The target is a DUF6504 domain-containing protein from Bacillota, possibly a single domain of it: MMFEEIKEPVTVVAVFSRSKVAPRLFTWRQRNYSISRVTASWSDYEGEARRLFFSVVTDGANLYELCFHTRSLQWNLLRIYHD

The starting design is a minibinder of 94 residues: MKLKIIDFEFDIKDILYERDYEVRNPDSDEEAYVELIAFWFEGGIILAALPIKDKDDPEPVAVLISTEGKKISEEEIDERFDIVLEVIKEELKQ

Predicted starting complex, target first:
Amino acid sequence: MMFEEIKEPVTVVAVFSRSKVAPRLFTWRQRNYSISRVTASWSDYEGEARRLFFSVVTDGANLYELCFHTRSLQWNLLRIYHD
Amino acid sequence: MKLKIIDFEFDIKDILYERDYEVRNPDSDEEAYVELIAFWFEGGIILAALPIKDKDDPEPVAVLISTEGKKISEEEIDERFDIVLEVIKEELKQ
Repeated sequence: MMFEEIKEPVTVVAVFSRSKVAPRLFTWRQRNYSISRVTASWSDYEGEARRLFFSVVTDGANLYELCFHTRSLQWNLLRIYHD
Repeated sequence: MKLKIIDFEFDIKDILYERDYEVRNPDSDEEAYVELIAFWFEGGIILAALPIKDKDDPEPVAVLISTEGKKISEEEIDERFDIVLEVIKEELKQ
């Protein structure tokens, strides 16, 4: 699987419920991407700040890797995996 | 006012923009009301939808977080509210 490293801030609409985060849509370079499925999620720590990672698919073949920084409440698009 | 996102609790001092909104569940006759709040936090704008009828449990239903450092207009905030409302409508189908 080939990937492109992006590392850009993005705007994300996510549902928050009881410490759970489910991203539903992201906006990248002025285009809206509806998230059809979260295929994987994981987290790590950068110091004491937790980061949440989500692998998501939209209506295309690409897989997008999103990162949520819980201290700053910022989202980044890290990578796009091309099929 | 205090807003809880995940395990973090935030003390909101300045609300830039807020609206109350009626959200109808398309699968029932039940109406739901949410408070849409926009505020500035650490270089970004956060839009949060809070359920009004559950005022003792102020966890947001949906949160839109704008990119760091961008100043967005009231018109752009309204457009983002429309997106948040569509997400909320889908969640209420649950």

The site includes a target strand running through V13, V15 and F16, the loop at R18 and S19, and a second patch around T70, L73 and Q74. Binder I5, I6 and V63 lie against target F16, while binder F10, F41 and I46 gather around target L73. From the binder's helix, E91 forms a salt bridge with target R24. All structures and binding changes here are computed from modelled interfaces, not measured. Each step mutates the running best, initially the starting design, and is compared with it.

Step 1. Introducing D7H+E42N+P60L+V61F into the binder leaves its predicted affinity about the same. All four are loop positions at the fringe of the interface. F61 rests against target F16 and S17, making more contact than the valine did, but H7 gives up a faint touch on target R50, and N42 and L60 stay peripheral. The added aromatic contact brings no net benefit in this combination, and the starting design stays.

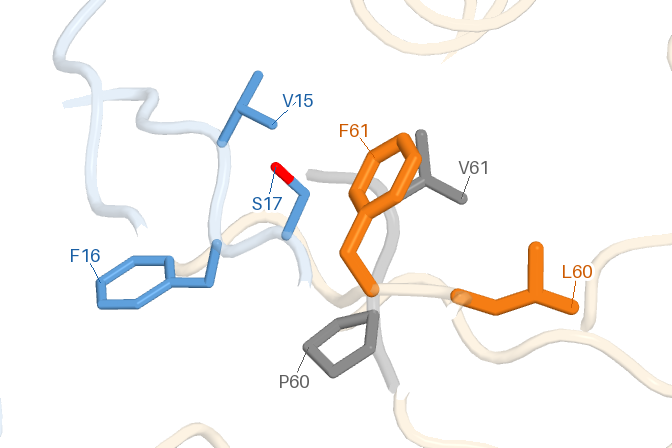
Binder V61F and P60L beside target V15, F16 and S17, with old side chains gray, new ones orange and target residues blue. Here and below, any dashes link polar atoms that lie close in one sampled model; the text goes by what most predictions agree on, which may be fewer bonds.

Step 2. P60G is expected to leave affinity essentially intact. The loop proline only grazes target F16, and glycine grazes F16 and S17, while binder V87 loses contact with target R24. The proline's rigid ring appears dispensable in the starting design, but the mutation is not kept.

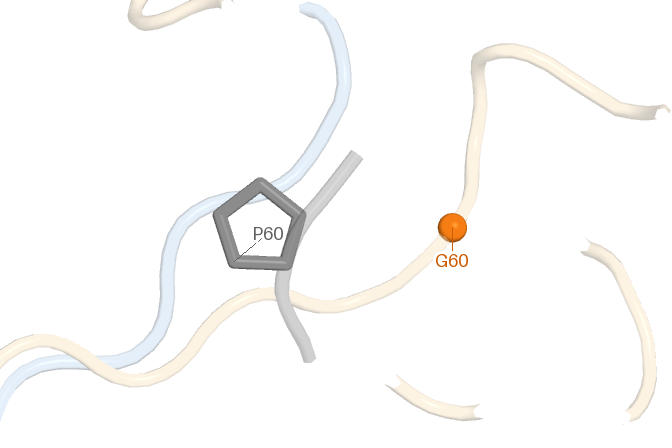
Binder P60G, with the old binder laid onto the new pose and no target residue near enough to draw.

Step 3. If F8M+F10E+A62V+V63L is engineered into the binder, the target is predicted to find it a looser partner. The variant cannot be placed reliably, so its contacts are unknown. All four positions lie in strands, where binder F8 met target T70, F10 met L73, V63 met F16, and A62 lightly touched A14 and V15. A carboxylate is a poor substitute for a ring beside leucine, which makes F10E a plausible but unisolated cause.

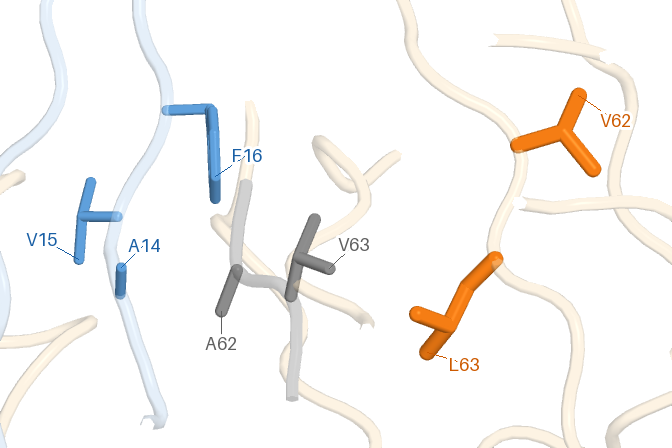
Binder V63L and A62V near target A14, V15 and F16, with the variant laid onto the earlier design's pose.

Step 4. The predicted binding outcome for I6L+F10Y+G44F+E59D is a gain. Y10 keeps the ring against target L73, adds contact with T70 and hydrogen-bonds to the T70 backbone, as its new hydroxyl would allow. F44 supplies a side chain to cover target Q74, which glycine scarcely reached. In a loop, the shorter D59 forms a salt bridge with target R18, while L6 keeps the isoleucine's contacts with target F16, S19 and V21.

Elsewhere, binder F8 reaches target R50, F39 reaches L73 and the P58 backbone bonds to R18, although V87 leaves R24. The credit cannot be divided among the four mutations, and all are carried into the new running best.

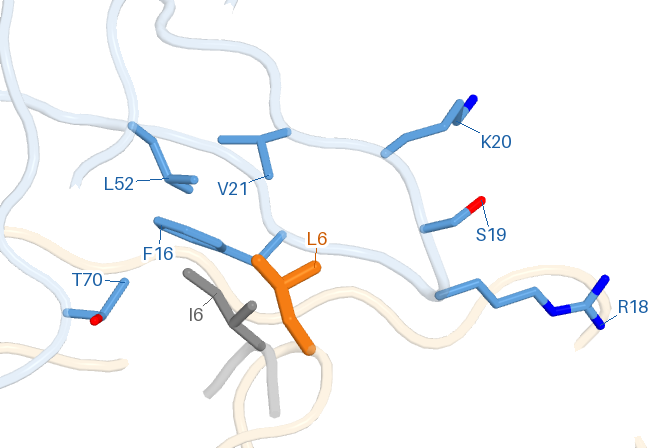
Binder I6L among target F16, R18, S19, K20, V21, L52 and T70.

Step 5. With I46F, the binder is predicted to grip the target far better. Both the old and new strand residues lie against target L73, but phenylalanine offers a broader nonpolar face. Other contacts shift too. Binder L6 forms a backbone-to-backbone hydrogen bond with target S17, and K4 settles against target R18 despite their like charges. The L6 contact with target F16 goes, as do those that F39 and P58 had just gained. The ring may thus help by reseating the binder as well as by covering L73. I46F joins the running best.

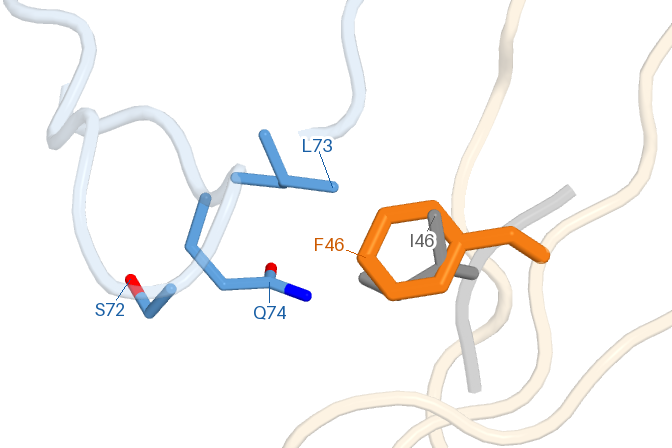
Binder I46F beside target S72, L73 and Q74.

Step 6. Introducing E42L+P58R+D59E+V87A sharply decreases predicted affinity and leaves no dependable model of the complex. In the running best, D59 hydrogen-bonds to target S17 and S19 and to the backbone of R18 and S19, an arrangement that a longer acid might not reproduce. R58 also brings positive charge near target R18, A87 shortens a helix side chain that met target V13 and R24, and L42 replaces a polar neighbor of target S72. Any of these could contribute.

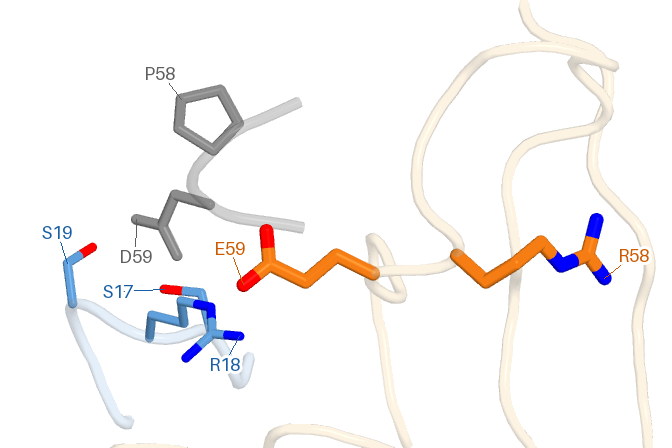
Binder D59E and P58R near target S17, R18 and S19, with the variant laid onto the earlier design's pose.

Step 7. L6M+P58R+A62R+E68V is expected to lower affinity greatly. M6 and R62 retain their backbone bonds to target S17 and F16, and V68 picks up target P9 and V10. However, M6 no longer touches target S19, binder I65 leaves target T11, and the salt bridge from binder E91 to target K20 breaks. Two added arginines may be unwelcome near this positively charged loop, although their effect is not separated from the rest.

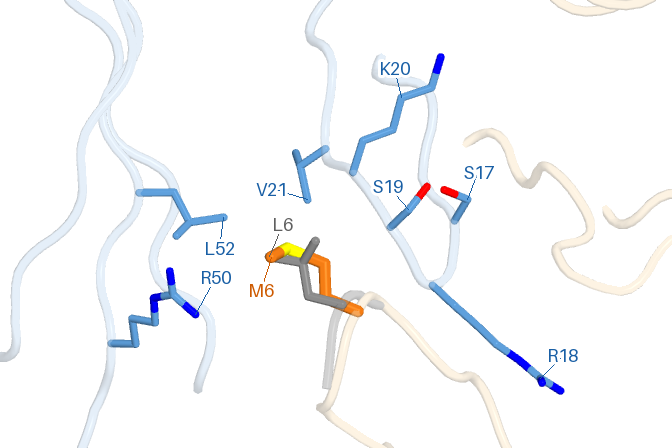
Binder L6M among target S17 through V21, R50 and L52.

Step 8. If A62V is engineered into the binder, the target is predicted to find it a looser partner. This strand position keeps its backbone bond with target F16, but nearby binder D59 loses hydrogen bonds to target S17 and S19. The branched side chain may nudge the D59 loop out of place. A preference for a small residue would also fit the losses in steps 3 and 7, which both enlarged this position.

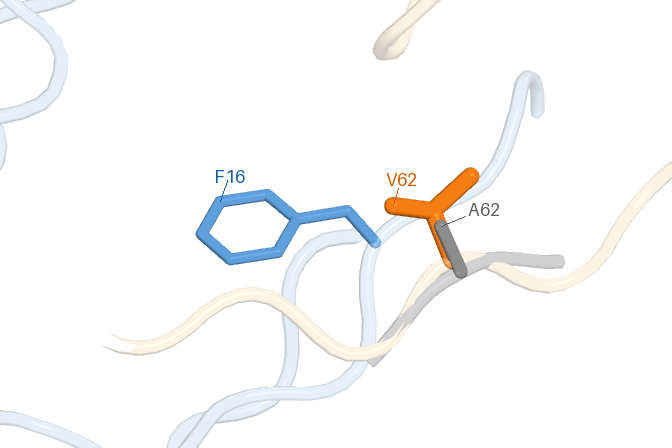
Binder A62V beside target F16.

Step 9. The predicted binding outcome for E68T is a loss. The loop glutamate only brushes target T11, and threonine makes no lasting contact with the target. So small a change in contacts does little to explain the result.

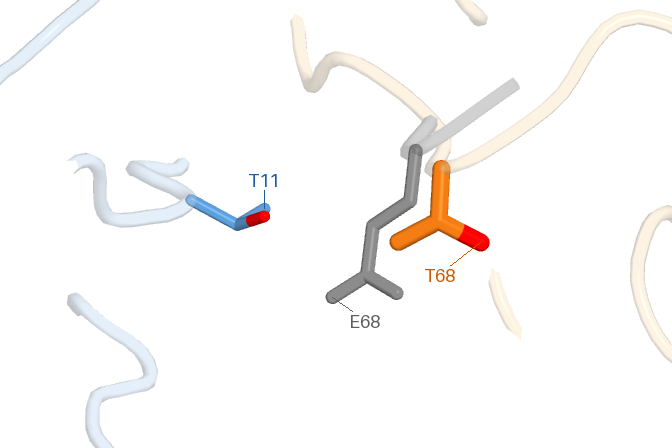
Binder E68T near target T11.

Step 10. With I5L, the binder is predicted to grip the target far worse. Leucine still meets target F16 from the first strand, but its neighbors are disturbed: L6 loses the backbone bond with target S17, and K4 leaves target R18. Isoleucine branches closer to the backbone and generally suits strands better, so it may hold this segment in place in the present arrangement.

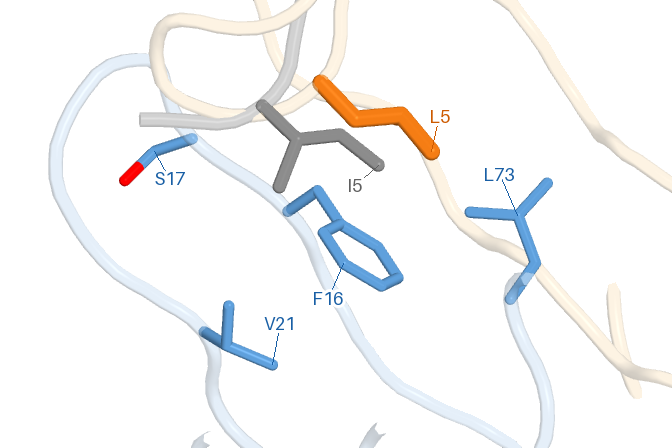
Binder I5L among target F16, S17, V21 and L73.

Step 11. Introducing E18I into the binder greatly decreases its predicted affinity. Neither residue at this strand position has a persistent target contact. Even so, binder D59 loses its packing against target R18 and its bond to the S19 backbone, and binder I65 leaves target T11. The effect seems indirect, perhaps through the binder's fold or overall charge.

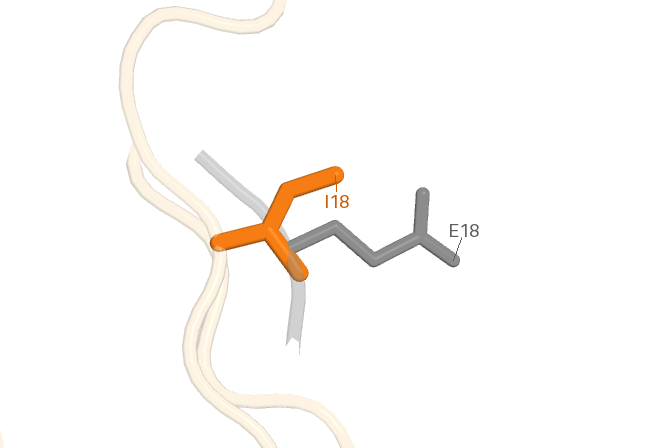
Binder E18I, with no target residue near enough to draw.

Step 12. E91Q is expected to lower affinity steeply. Glutamine has nearly the shape of glutamate and still touches target V15 from the helix, but without the charge it cannot keep the salt bridges to target K20 and R24. Binder I83 also leaves target V13, and D59 loses its bond to the target S19 backbone. This substitution argues that the negative charge itself matters at position 91.

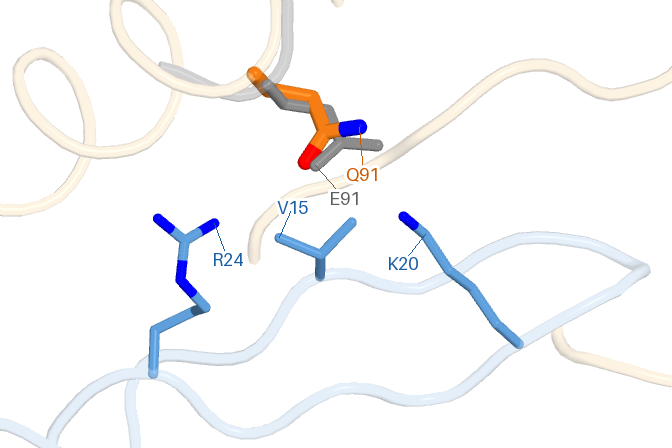
Binder E91Q beside target V15, K20 and R24.

Step 13. If I5K+D59Q+P60Y+E68Q is engineered into the binder, the target is predicted to find it a much looser partner. No trustworthy binding arrangement emerges. K5 puts a charge where isoleucine met target F16, and Q59 removes the acid that faced the target's S17 to S19 loop. Both are chemically unpromising, but their effects cannot be separated from those at the more peripheral positions 60 and 68.

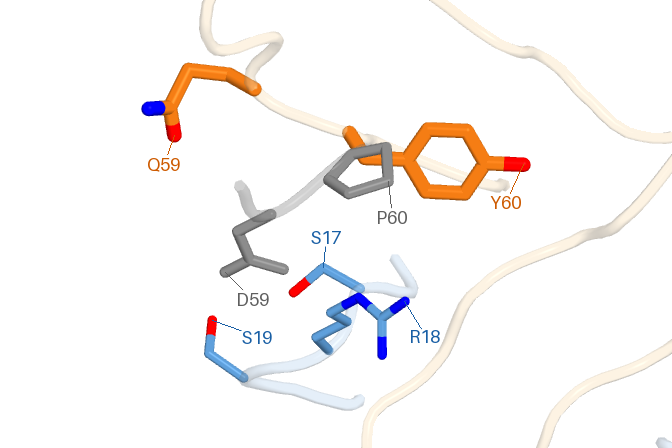
Binder D59Q and P60Y near target S17, R18 and S19, with the variant laid onto the earlier design's pose.

Step 14. The predicted binding outcome for F8K is a large loss. The phenylalanine lies against target R50 and T70, whereas lysine only skims T70. An aromatic face can sit comfortably against arginine, while another positive charge is likely to be repelled. Binder L6 regains target F16 but loses its backbone bond to S17, and K4 leaves target R18, so the disturbance spreads beyond the mutated strand.

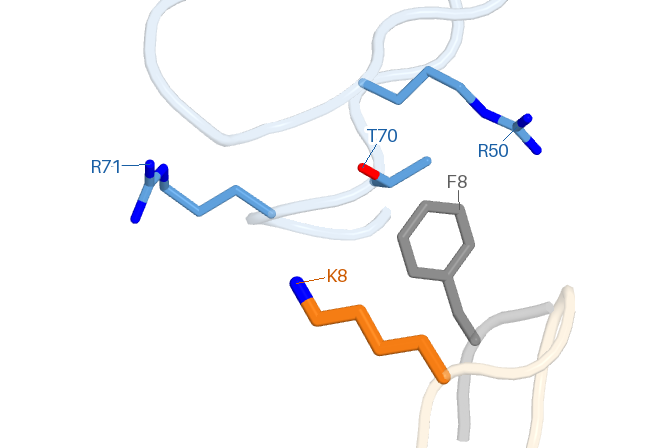
Binder F8K near target R50, T70 and R71.

Step 15. With K4P+L6I+P60H+E91T, the binder is predicted to grip the target far worse. Its placement is too uncertain for contacts to be read. T91 removes the charge that paired with target K20 and R24, echoing step 12. P4 replaces the lysine beside target R18 and may distort the strand leading to position 6, which bonded to target S17. The share of each mutation is unknown.

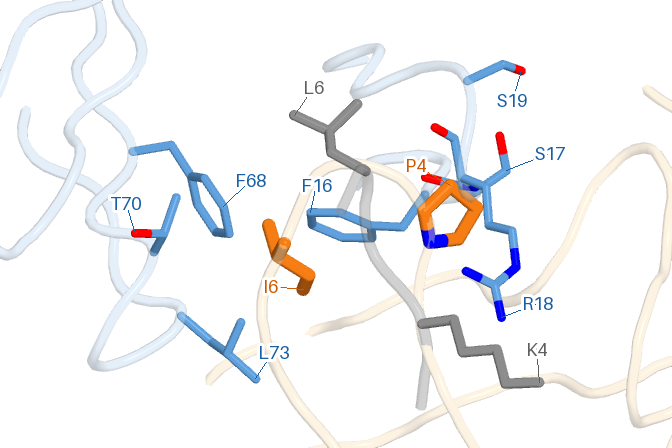
Binder L6I and K4P near target F16 through S19, F68, T70 and L73, with the variant laid onto the earlier design's pose.

Step 16. Introducing R80M markedly decreases predicted affinity. The helix arginine has only a glancing contact with target T11, and methionine has none that persists. Binder I65 also loses T11. The arginine may support this edge of the interface, but the contacts hardly account for so large a drop.

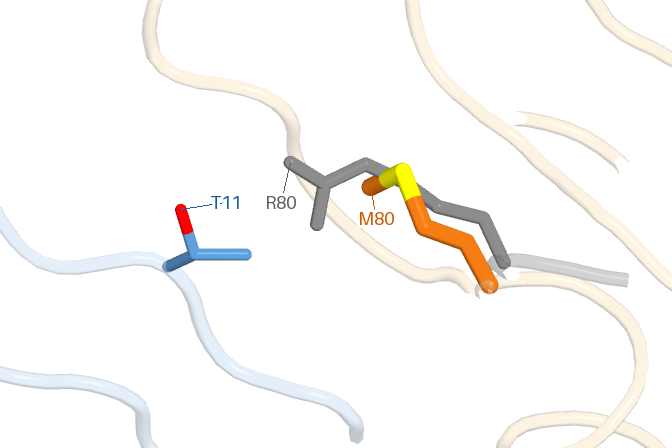
Binder R80M near target T11.

Step 17. L3M+F8G+F41Y+E68Q is expected to lower affinity greatly. Y41 keeps target S72 and L73 and adds a hydrogen bond to the R71 backbone, while Q68 reaches target P9 and M3 loses a faint touch on L73. G8, however, abandons target R50 and T70. Binder I5 gains L73, and K4 and L6 shift as in step 14. That resemblance suggests the missing F8 ring is involved, and the value of Y41 alone remains open.

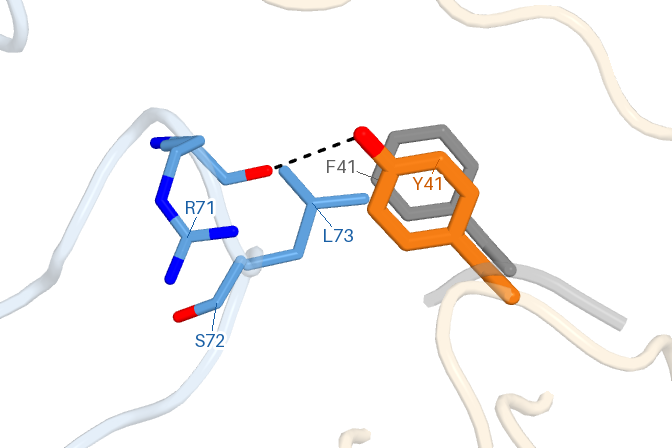
Binder F41Y beside target R71, S72 and L73.

Step 18. If I5L+E42D+F46N+E68T is engineered into the binder, the target is predicted to find it an essentially unchanged partner. L5 and D42 keep their contacts with target F16 and S72, but N46 scarcely reaches target L73, and the K4 and L6 contacts with target R18 and S17 are lost. Meanwhile, T68 meets target P9 and V10 and bonds through its backbone to T11. Binder S66 bonds to the backbones of target V12 and L73, and T67 rests on T11.

These new contacts probably compensate. I5L and E68T were each unfavorable alone, so their effects evidently depend on the surrounding residues, and F46 is not the only route to a comparable interface. The running best stays.

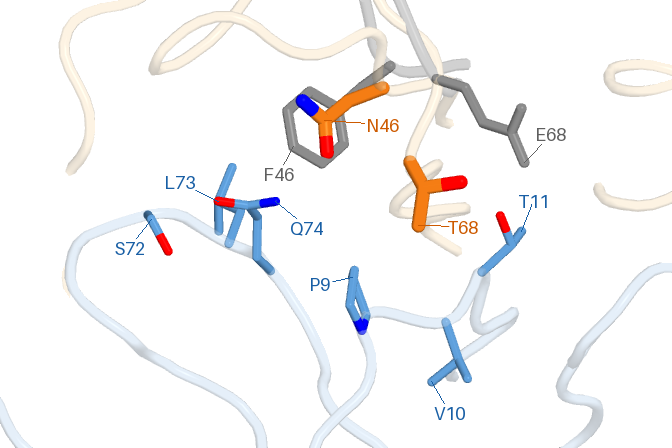
Binder E68T and F46N with target P9, V10, T11, S72, L73 and Q74.

Step 19. The predicted binding outcome for L6Y+F8Y+P60S+E91W is a large loss, with no clear position for the binder on the target. W91 cannot form the salt bridges to target K20 and R24. Y6 puts a bulkier group where leucine fitted against target S19, K20 and V21, and Y8 adds a hydroxyl near target R50 and T70. The lost charge is a likely contributor, though the others are not tested alone.

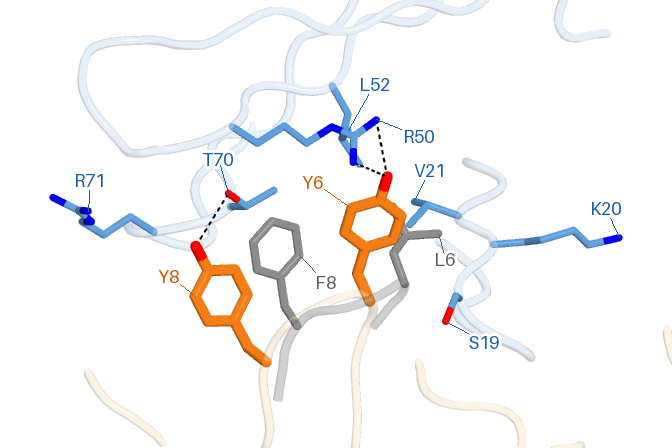
Binder L6Y and F8Y near target S19, K20, V21, R50, L52, T70 and R71, with the variant laid onto the earlier design's pose.

The best design overall carries I6L+F10Y+G44F+E59D from step 4 and I46F from step 5. Its interface is modelled with confidence, and it is predicted to bind far better than the start: MKLKILDFEYDIKDILYERDYEVRNPDSDEEAYVELIAFWFEGFIFLAALPIKDKDDPDPVAVLISTEGKKISEEEIDERFDIVLEVIKEELKQ

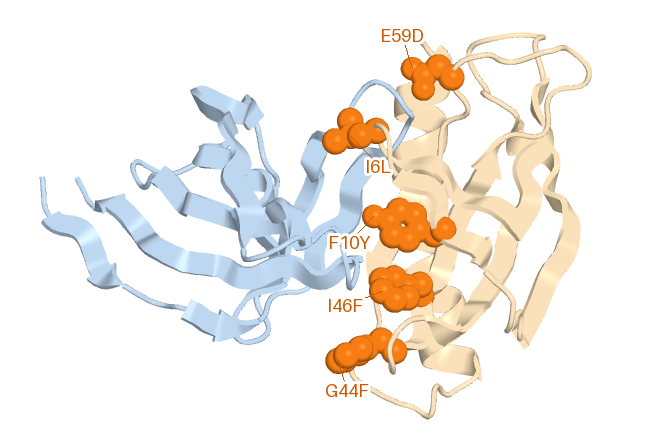
The final complex, with the target pale blue, the binder pale orange and the side chains that differ from the start as orange spheres.

The predictions favor a binder that surrounds target L73 and its neighbors with aromatic side chains: F46, F41, Y10 with its hydrogen bond to the T70 backbone, F44 over Q74, and F8 against R50 and T70. Among these, single mutations support F46 and F8 most directly. They also favor acids facing the target's positive charges, with E91 pairing with K20 and R24 and a short D59 bonding to the S17 to S19 loop.

Along the target strand, the favored design makes backbone bonds from L64 to target A14 and from a small A62 to target F16, with L6 bonding to S17 just beyond. Aliphatic side chains cover this stretch, with I5 and L64 on target F16, V63 on V15, and I65, I83 and V87 around V13.

The predictions discourage neutralizing E91, replacing the F8 ring with lysine, enlarging A62, or making I5L or E68T alone. They also favor keeping binder E18 and R80, although these have little or no direct contact with the target.